Scientist: The target is a bacterial SDR family NAD(P)-dependent oxidoreductase, with this sequence: MERFRDRVAVVTGAASGIGLALAERFAAEGMKVVMADIETAALDTAAAAVQAKASTVLAVRVDVSRAEDVERLARETYAAFGAAHLVCNNAGVAVIGAVHEHSLADWQWVMGVNLWGVIHGVRAFVPRMLAGGDEGHIVNTASMAGLTTAPFMSVYDVTKHGVVALSESMYKEFEATGAPIGVSVVCPGLIDTRIMRSSRNRPPELAEEGKPGPMAQAFGQGLADRLARGYAPSEVAEQVLRGIREKRFYVVPAQPEVRQWATVRAQDIIELRNPTSRR

The starting design is a 94-residue minibinder: GDDDDDDDDDDEEIREWMMKQLKQMIKILKLAKKKSKDEEDKKVLKLLIEEAEELYEKLKDYDGNDGDFDDLMDEFEDLFDDIFFAMYLFFMMN

Predicted starting complex, target first:
Amino acid sequence: MERFRDRVAVVTGAASGIGLALAERFAAEGMKVVMADIETAALDTAAAAVQAKASTVLAVRVDVSRAEDVERLARETYAAFGAAHLVCNNAGVAVIGAVHEHSLADWQWVMGVNLWGVIHGVRAFVPRMLAGGDEGHIVNTASMAGLTTAPFMSVYDVTKHGVVALSESMYKEFEATGAPIGVSVVCPGLIDTRIMRSSRNRPPELAEEGKPGPMAQAFGQGLADRLARGYAPSEVAEQVLRGIREKRFYVVPAQPEVRQWATVRAQDIIELRNPTSRR
Amino acid sequence: GDDDDDDDDDDEEIREWMMKQLKQMIKILKLAKKKSKDEEDKKVLKLLIEEAEELYEKLKDYDGNDGDFDDLMDEFEDLFDDIFFAMYLFFMMN
């Protein structure tokens, strides 16, 4: 997709982080943007900010784990704008814990948002996009966790691997059938958490003025150099836009660690080695 | 009518879930600290453990004031993000 002006973008998880950065970046290209999120107050604030930049914005409260909510998102998109050209299935959550200590509720929640949320987006939008006949693109947000694994991240890793597998299967199928729909999977590594925290809209008088929180102290010294190697959400969004233009399937940050770990995993498989845990 | 407060039941479920997550995170952080050979990493892990233990006690002592609960949820989300990031730095990048 090389022309974006007046085309319709749909972004889930749009109230914050990568999702908000995507919405802002597509609005800057002159797109009509549908912003979906479960957090109504954060969504309204984010949508107002995007709309103030002379953009057409529709805000829809959506729990992506619910098939009915995502179906309604598709209906409202088409009612408002008559099309969906770019669909970004980006909403995601995480839990931390030993593999045997995660509750069924933890599994159901993270699977529901991270994997089923993408499945619902595909099921709701792809039939409509095909019926419209226009050129389109599906963007699914995975993670470095879709290309490798870490201890204590099993629920998250499983869901993000599922997103990568689904995206690869979709790409191959659309190519085989000649569907005019591109597919990209986004596999970001470390995101600069200082930028993410600063976008949280806390009142300035309630910020850490004169009294940094314990976590700011914990990360204030040696960790600052480690954080400087993270990508800002806006940099991820820029790479996604470039990938859409180039019809590139894998959108992976230039950070060497993401590619290194994907390579190590592939080599472990090929050489029948036990999974590498660290370098 | 029957204006039973489902919000209080939801908050109790969320509170219990956050406390369980904190217990798991504390156990994992303590394991990471024990295995670490880097004194700066040990300092970071110690501070994360202390903050997680403090938040656990705040949630345990929570008395049902709705305003305070939203602040506790915000504190949990910030801490979760920091711990998630720190675990990647410790287990994948070191």
């Amino acid at each position: 997709m090389e022309r974006f002006r007046d085309r319709v973008a749909v972004v889930t998880g749009a109230a914050s982080g990568i999702g908000l950065a995507l919405a802002e970046r597509f609005a800057a290209e002159g797109m009509k943007v549908v912003m979906a999120d479960i957090e109504t107050a954060a969504l309204d604030t984010a949508a107002a900010a995007v709309q103030a930049k002379a953009s057409t914005v529709l805000a829809v409260r959506v729990d992506v784990s619910r098939a009915e909510d995502v179906e309604r998102l598709a209906r409202e998109t088409y009612a408002a704008f008559g099309a969906a050209h770019l669909v970004c299935n980006n909403a995601g959550v995480a839990v931390i814990g030993a593999v045997h200590e995660h509750s069924l509720a933890d599994w159901q929640w993270v699977m529901g948002v991270n994997l089923w949320g993408v499945i619902h987006g595909v099921r709701a939008f792809v039939p409509r996009m095909l019926a419209g006949g226009d050129e389109g693109h599906i963007v699914n947000t995975a993670s470095m966790a879709g290309l490798t694994t870490a201890p204590f991240m099993s629920v998250y890793d499983v869901t993000k691997h599922g997103v990568v597998a689904l995206s690869e299967s979709m790409y191959k199928e659309f190519e085989a059938t000649g569907a005019p729909i591109g597919v990209s999977v986004v596999c970001p590594g470390l995101i600069d958490t200082r930028i993410m925290r600063s976008s949280r809209n806390r009142p300035p008088e309630l910020a850490e003025e004169g009294k940094p929180g314990p976590m700011a102290q914990a990360f204030g010294q040696g960790l600052a150099d480690r954080l400087a190697r993270g990508y800002a959400p806006s940099e991820v969004a820029e790479q996604v836009l470039r990938g859409i233009r180039e019809k590139r399937f894998y959108v992976v940050p230039a950070q060497p660690e993401v590619r290194q770990w994907a390579t190590v995993r592939a080599q472990d498989i090929i050489e029948l080695r036990n999974p590498t845990s660290r370098r | 009518g029957d204006d039973d407060d489902d919000d209080d039941d939801d908050d109790e479920e969320i509170r219990e879930w956050m406390m369980k997550q904190l217990k798991q995170m504390i156990k994992i952080l303590k394991l990471a600290k024990k295995k670490s050979k880097d004194e700066e990493d040990k300092k970071v892990l110690k501070l994360l453990i202390e903050e997680a233990e403090e938040l656990y006690e705040k949630l345990k002592d929570y008395d049902g004031n709705d305003g305070d609960f939203d602040d506790l949820m915000d504190e949990f989300e910030d801490l979760f993000d920091d711990i998630f990031f720190a675990m990647y730095l410790f287990f994948m990048m070191n």

Where does it sit?

Colleague: Its first helix lies along the target's V95, I96, G97 and F152. Its third helix presents mostly hydrophobic side chains to the target's M144, M153, L190 and W261, and its second reaches the target's R226. Every structure and effect on binding here is a model's prediction, a presumably reasonable guess with no measurement behind it.

Scientist: With that design as the reference, the first trial makes F80→L and F84→Y. What happens?

Colleague: Predicted binding is greatly reduced, and neither edit is kept. The binder's F80 rests on the target's A94, V95 and I96, while F84 meets A94, I96, M153 and Y156. Leucine shrinks one side chain and tyrosine adds a hydroxyl to the other, in a largely nonpolar patch. Either could hurt, but the model cannot place the variant reliably.

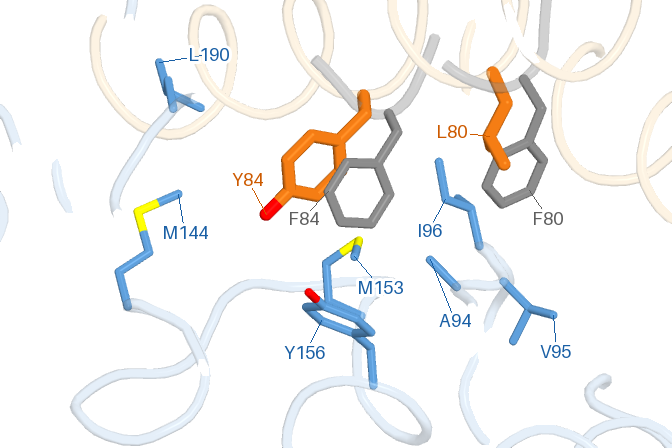
F80→L and F84→Y near the target's V95, I96, M153 and Y156, with old side chains gray, new ones orange and target residues blue. Here and below, any dashes link polar atoms that lie close in one sampled model; some don't hold up in repeat predictions, and the text doesn't count them.

Scientist: What about E40→N with F84→M?

Colleague: That ranks better and becomes the reference. E40 has no steady partner, whereas N40 grazes the target's A218 and Q221. M84 keeps only M153 of the phenylalanine's contacts. The second helix also engages more, with the binder's D41 and V44 meeting the target's L223 and A224, and E51 forming a salt bridge with R194. A flexible methionine may let the binder settle differently, though either edit could be responsible.

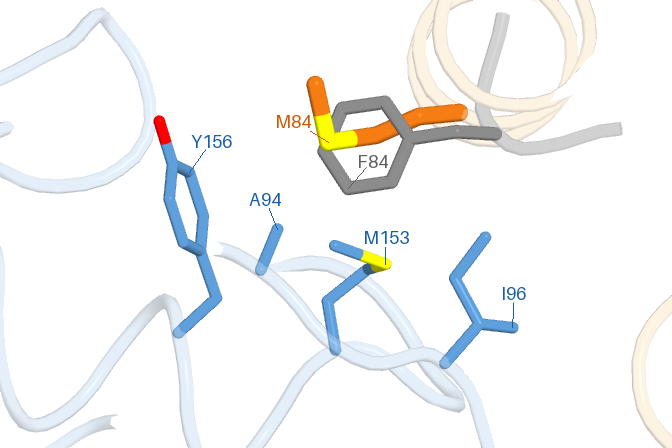
F84→M beside the target's A94, I96, M153 and Y156.

Scientist: And Q21→N with L47→F?

Colleague: By the model, it is much less likely to bind, so the reference stays. The binder's Q21 lies against the target's V95 and hydrogen-bonds to the backbone of I96. Asparagine, one carbon shorter, only brushes I96. F47 adds the target's A218 to leucine's contact with M215, but the binder's D41 and V44 lose L223 and A224. Lost reach and added bulk are both plausible causes.

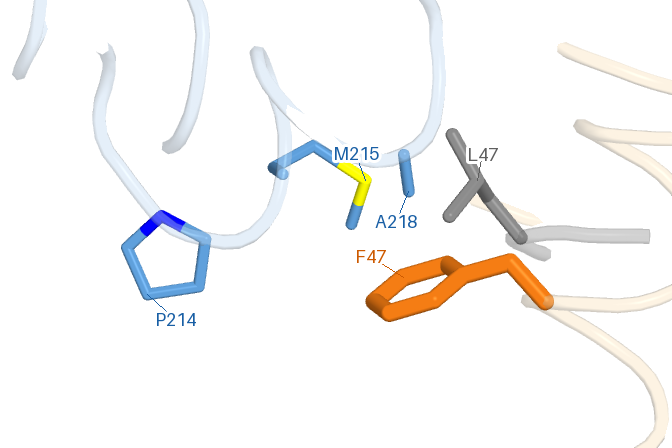
L47→F beside the target's P214, M215 and A218.

Scientist: How do M25→Y and M93→I fare together?

Colleague: They rank far worse and are dropped. Y25 still meets the target's I96, as methionine does, while I93 trades methionine's contact with R226 for faint ones with R229, W261 and R278. The binder shifts, and its Q21 and Q24 lose their hydrogen bonds to the target's I96 and E101. The larger ring may displace the first helix, but the edits are not separated.

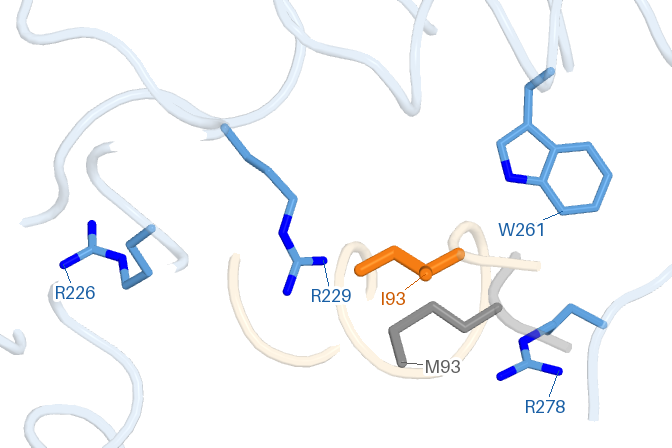
M93→I among the target's R226, R229, W261 and R278.

Scientist: What does M92→N do alone?

Colleague: Predicted binding is improved, and N92 joins the reference. The binder's M92 touches the target's A150 and W261, with a backbone hydrogen bond to W261. Asparagine keeps both interactions with W261 and adds hydrogen bonds to T148 and the backbone of T149. This spot apparently offers polar partners that a short amide can satisfy and methionine cannot.

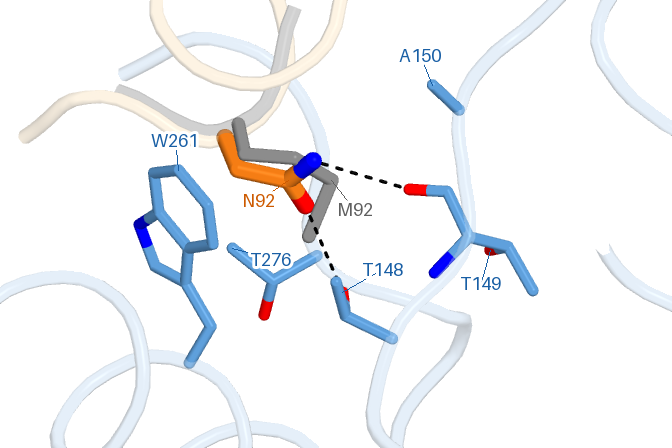
M92→N beside the target's T148, T149, A150 and W261.

Scientist: The next trial pairs K37→A with V44→I.

Colleague: It ranks worse, and the reference stands. Binder position 37 has no steady target contact either way. V44 sits against the target's L223 and A224, but in a shifted pose I44 meets M215, A218 and F219 instead. The binder's D41 also loses its packing against L223. The extra carbon may fit poorly at valine's spot, though the loop edit could contribute.

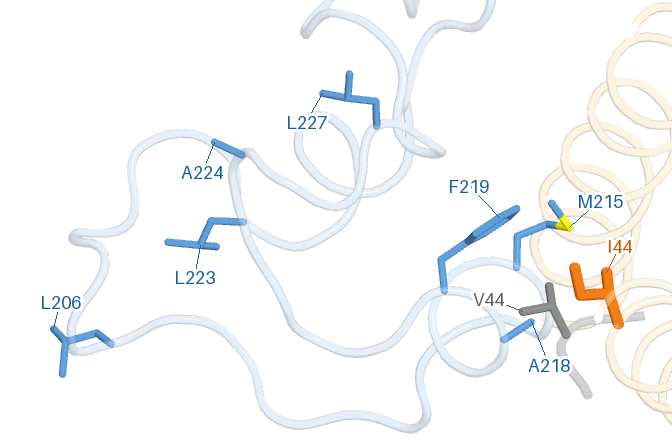
V44→I with the target's M215, A218, F219, L223 and A224.

Scientist: What about Y88→Q?

Colleague: Predicted binding is sharply reduced, so tyrosine stays. The binder's Y88 nestles among the target's M144, A145, T149, A150, M153 and W261, and hydrogen-bonds to D157. Glutamine touches only L190, and the binder moves. Although glutamine can form hydrogen bonds, it presumably lacks the broad ring to fill this pocket and the reach to meet D157.

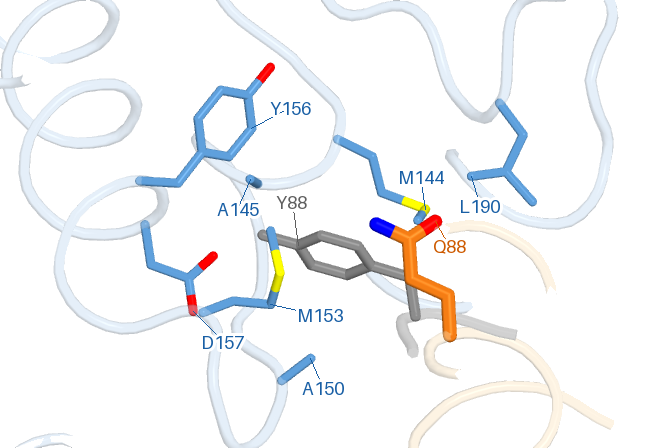
Y88→Q among the target's M144, A145, M153, D157 and L190.

Scientist: And M93→W?

Colleague: That ranks far worse and is discarded. The binder's M93 leans on the target's R226. Tryptophan instead reaches Q260, V264 and T276, with a backbone hydrogen bond to W261. Meanwhile the pose changes, and the second helix loses contacts with the target's L223 and A224. The big ring seems to find room at the expense of the fit elsewhere.

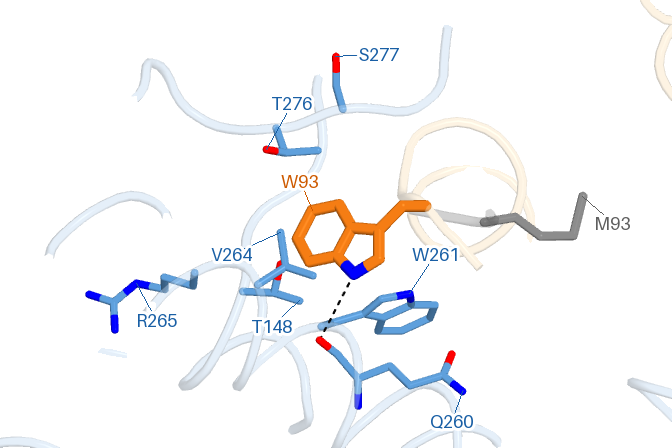
M93→W near the target's Q260, W261, V264 and T276.

Scientist: How does K27→R with I28→A turn out?

Colleague: The model finds it more likely to bind, and both edits enter the reference. R27 keeps lysine's salt bridge to the target's E101 and also lies against F152, which suits arginine's flat, charged end. A28 still touches F152, as isoleucine does, and the binder's Q24 gains a hydrogen bond to the backbone of the target's A98. The smaller alanine may let the helix sit closer, but the credit belongs to the pair.

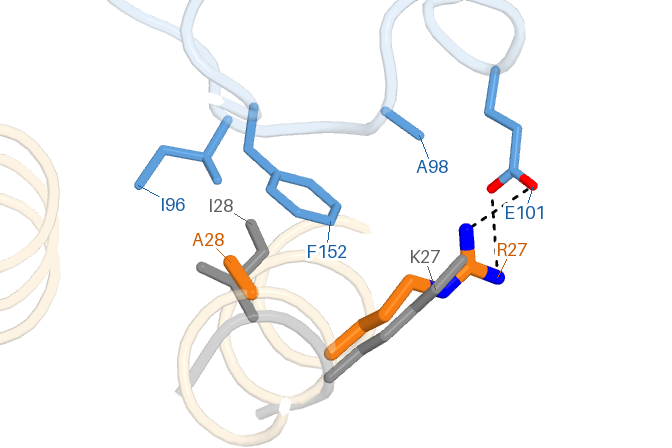
K27→R and I28→A beside the target's I96, A98, E101 and F152.

Scientist: What happens with M93→G?

Colleague: Predicted binding is essentially unchanged, and the reference keeps methionine. Glycine gives up the packing against the target's R226 and only skims R226 and R278. The binder's N40 also loses its hydrogen bond to the target's Q221. The side chain at 93 thus appears to contribute little, even though a bulky one can disturb the pose.

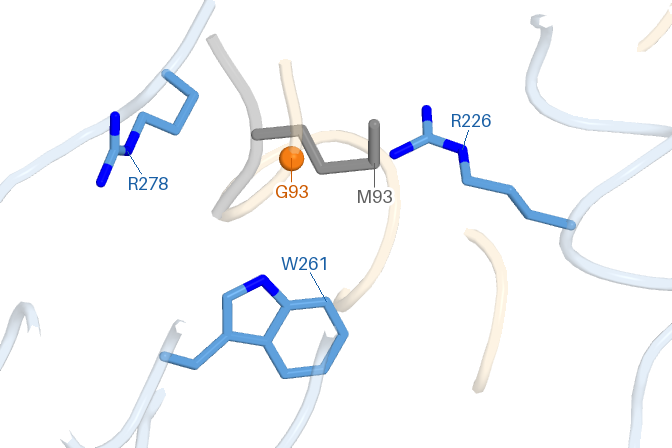
M93→G near the target's R226, W261 and R278.

Scientist: And L79→I together with M93→G?

Colleague: It ranks about the same, so neither edit is adopted. The binder's L79 just brushes the target's R194, and I79 has no steady contact. G93 makes light contact with R226, W261 and R278, while the binder's F91 loses a backbone hydrogen bond to the target's S277. Both edited positions look peripheral.

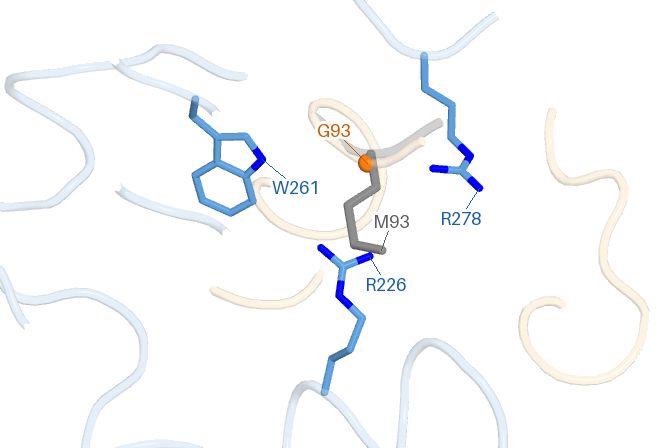
M93→G, from the variant that also carries L79→I, near the target's R226, W261 and R278.

Scientist: What about A28→H with Y88→K?

Colleague: Predicted binding is greatly reduced, and the reference stays. The variant has no trustworthy placement, so its contacts cannot be read. Lysine might in principle pair with the target's D157, but it removes the ring of Y88 and brings a charge into a largely nonpolar pocket. That fits the glutamine result, although histidine may also crowd the target's F152, which A28 touches.

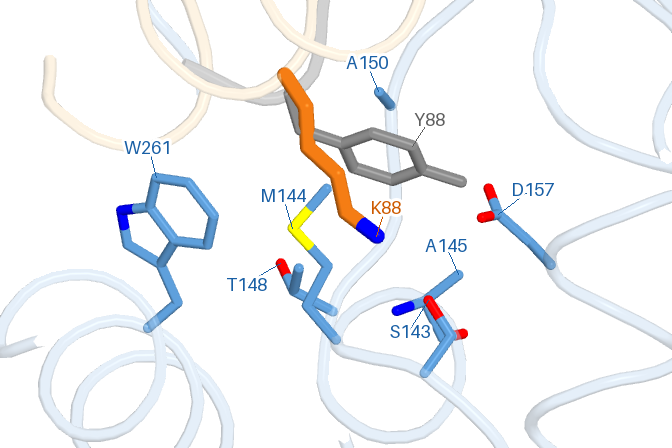
Y88→K, with the variant laid onto the earlier design's pose, near the target's M144, A145, D157 and W261.

Scientist: How does D41→V do?

Colleague: It ranks worse, so aspartate stays. The binder's D41 touches the target's L223, hydrogen-bonds to its backbone and forms a salt bridge with R278. Valine's side chain can make neither polar interaction and meets A216 and F219 instead. The binder's V44 and L45 also lose A224 and L223, suggesting that aspartate helps position the second helix.

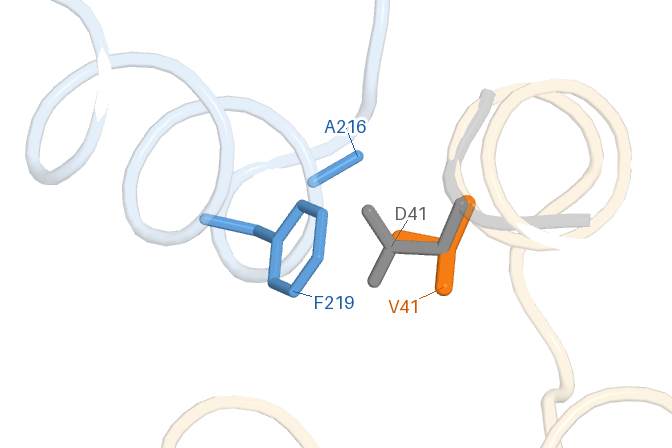
D41→V, with the old binder laid onto the new pose, beside the target's A216 and F219.

Scientist: And Q24→T with M25→V?

Colleague: The model rates that far less likely to bind, and neither is kept. The binder's Q24 touches the target's G97 and hydrogen-bonds to E101 and the backbone of A98. T24 touches I96 and G97 but makes neither bond. V25 still meets I96, while the binder's W17 loses its hydrogen bond to the target's D106. Both new residues are shorter and beta-branched, which helices tend to disfavor, so lost reach and a less stable helix could each matter.

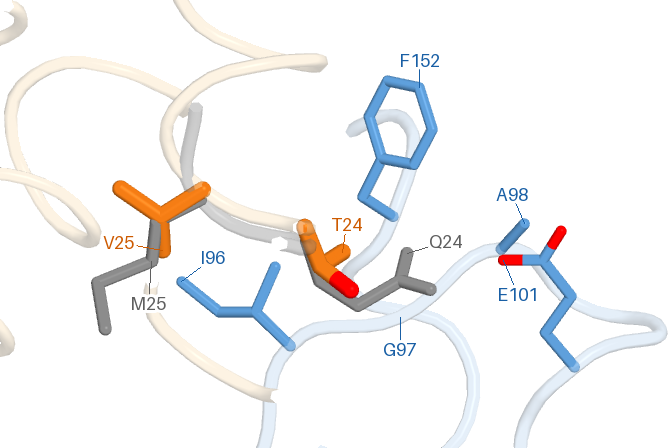
Q24→T and M25→V beside the target's I96, G97, A98 and E101.

Scientist: Which design is best overall?

Colleague: The one carrying K27→R, I28→A, E40→N, F84→M and M92→N. It ranks far better than the start, and the model is confident in its interface. Its sequence is: GDDDDDDDDDDEEIREWMMKQLKQMIRALKLAKKKSKDENDKKVLKLLIEEAEELYEKLKDYDGNDGDFDDLMDEFEDLFDDIMFAMYLFFNMN

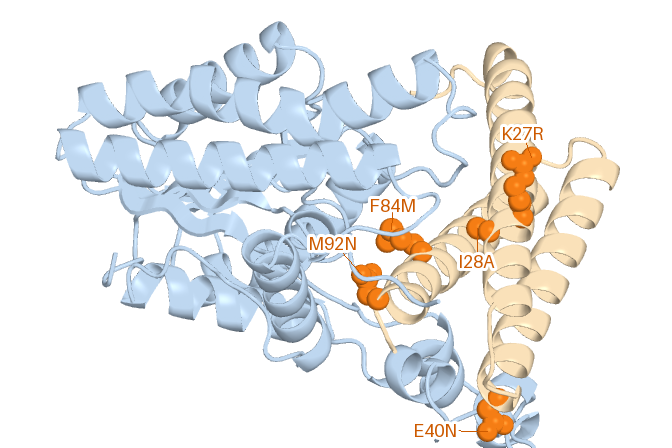
The whole final complex, with the target pale blue, the binder pale orange and side chains that differ from the start as orange spheres.

Scientist: So what does this target want from a binder?

Colleague: The predictions favor a hydrophobic third helix with well-placed polar groups. Single edits support tyrosine at binder position 88, filling the pocket by the target's D157, and asparagine at 92, bonding to T148 and T149. They also support aspartate at 41 in the second helix, by the target's L223 and R278. The binder's F80, M84, F85 and L89 supply the surrounding nonpolar contacts.

Paired edits give less certain support for glutamines at binder positions 21 and 24, long enough to reach the target's backbone at I96 and A98, and for methionine at 25. They also favor arginine at 27 with alanine at 28 against the target's F152, asparagine at 40 with methionine at 84, and a compact valine at 44. The predictions argue against losing the ring at 88, making 41 hydrophobic, shortening those glutamines or putting tryptophan at 93, where even glycine is tolerated.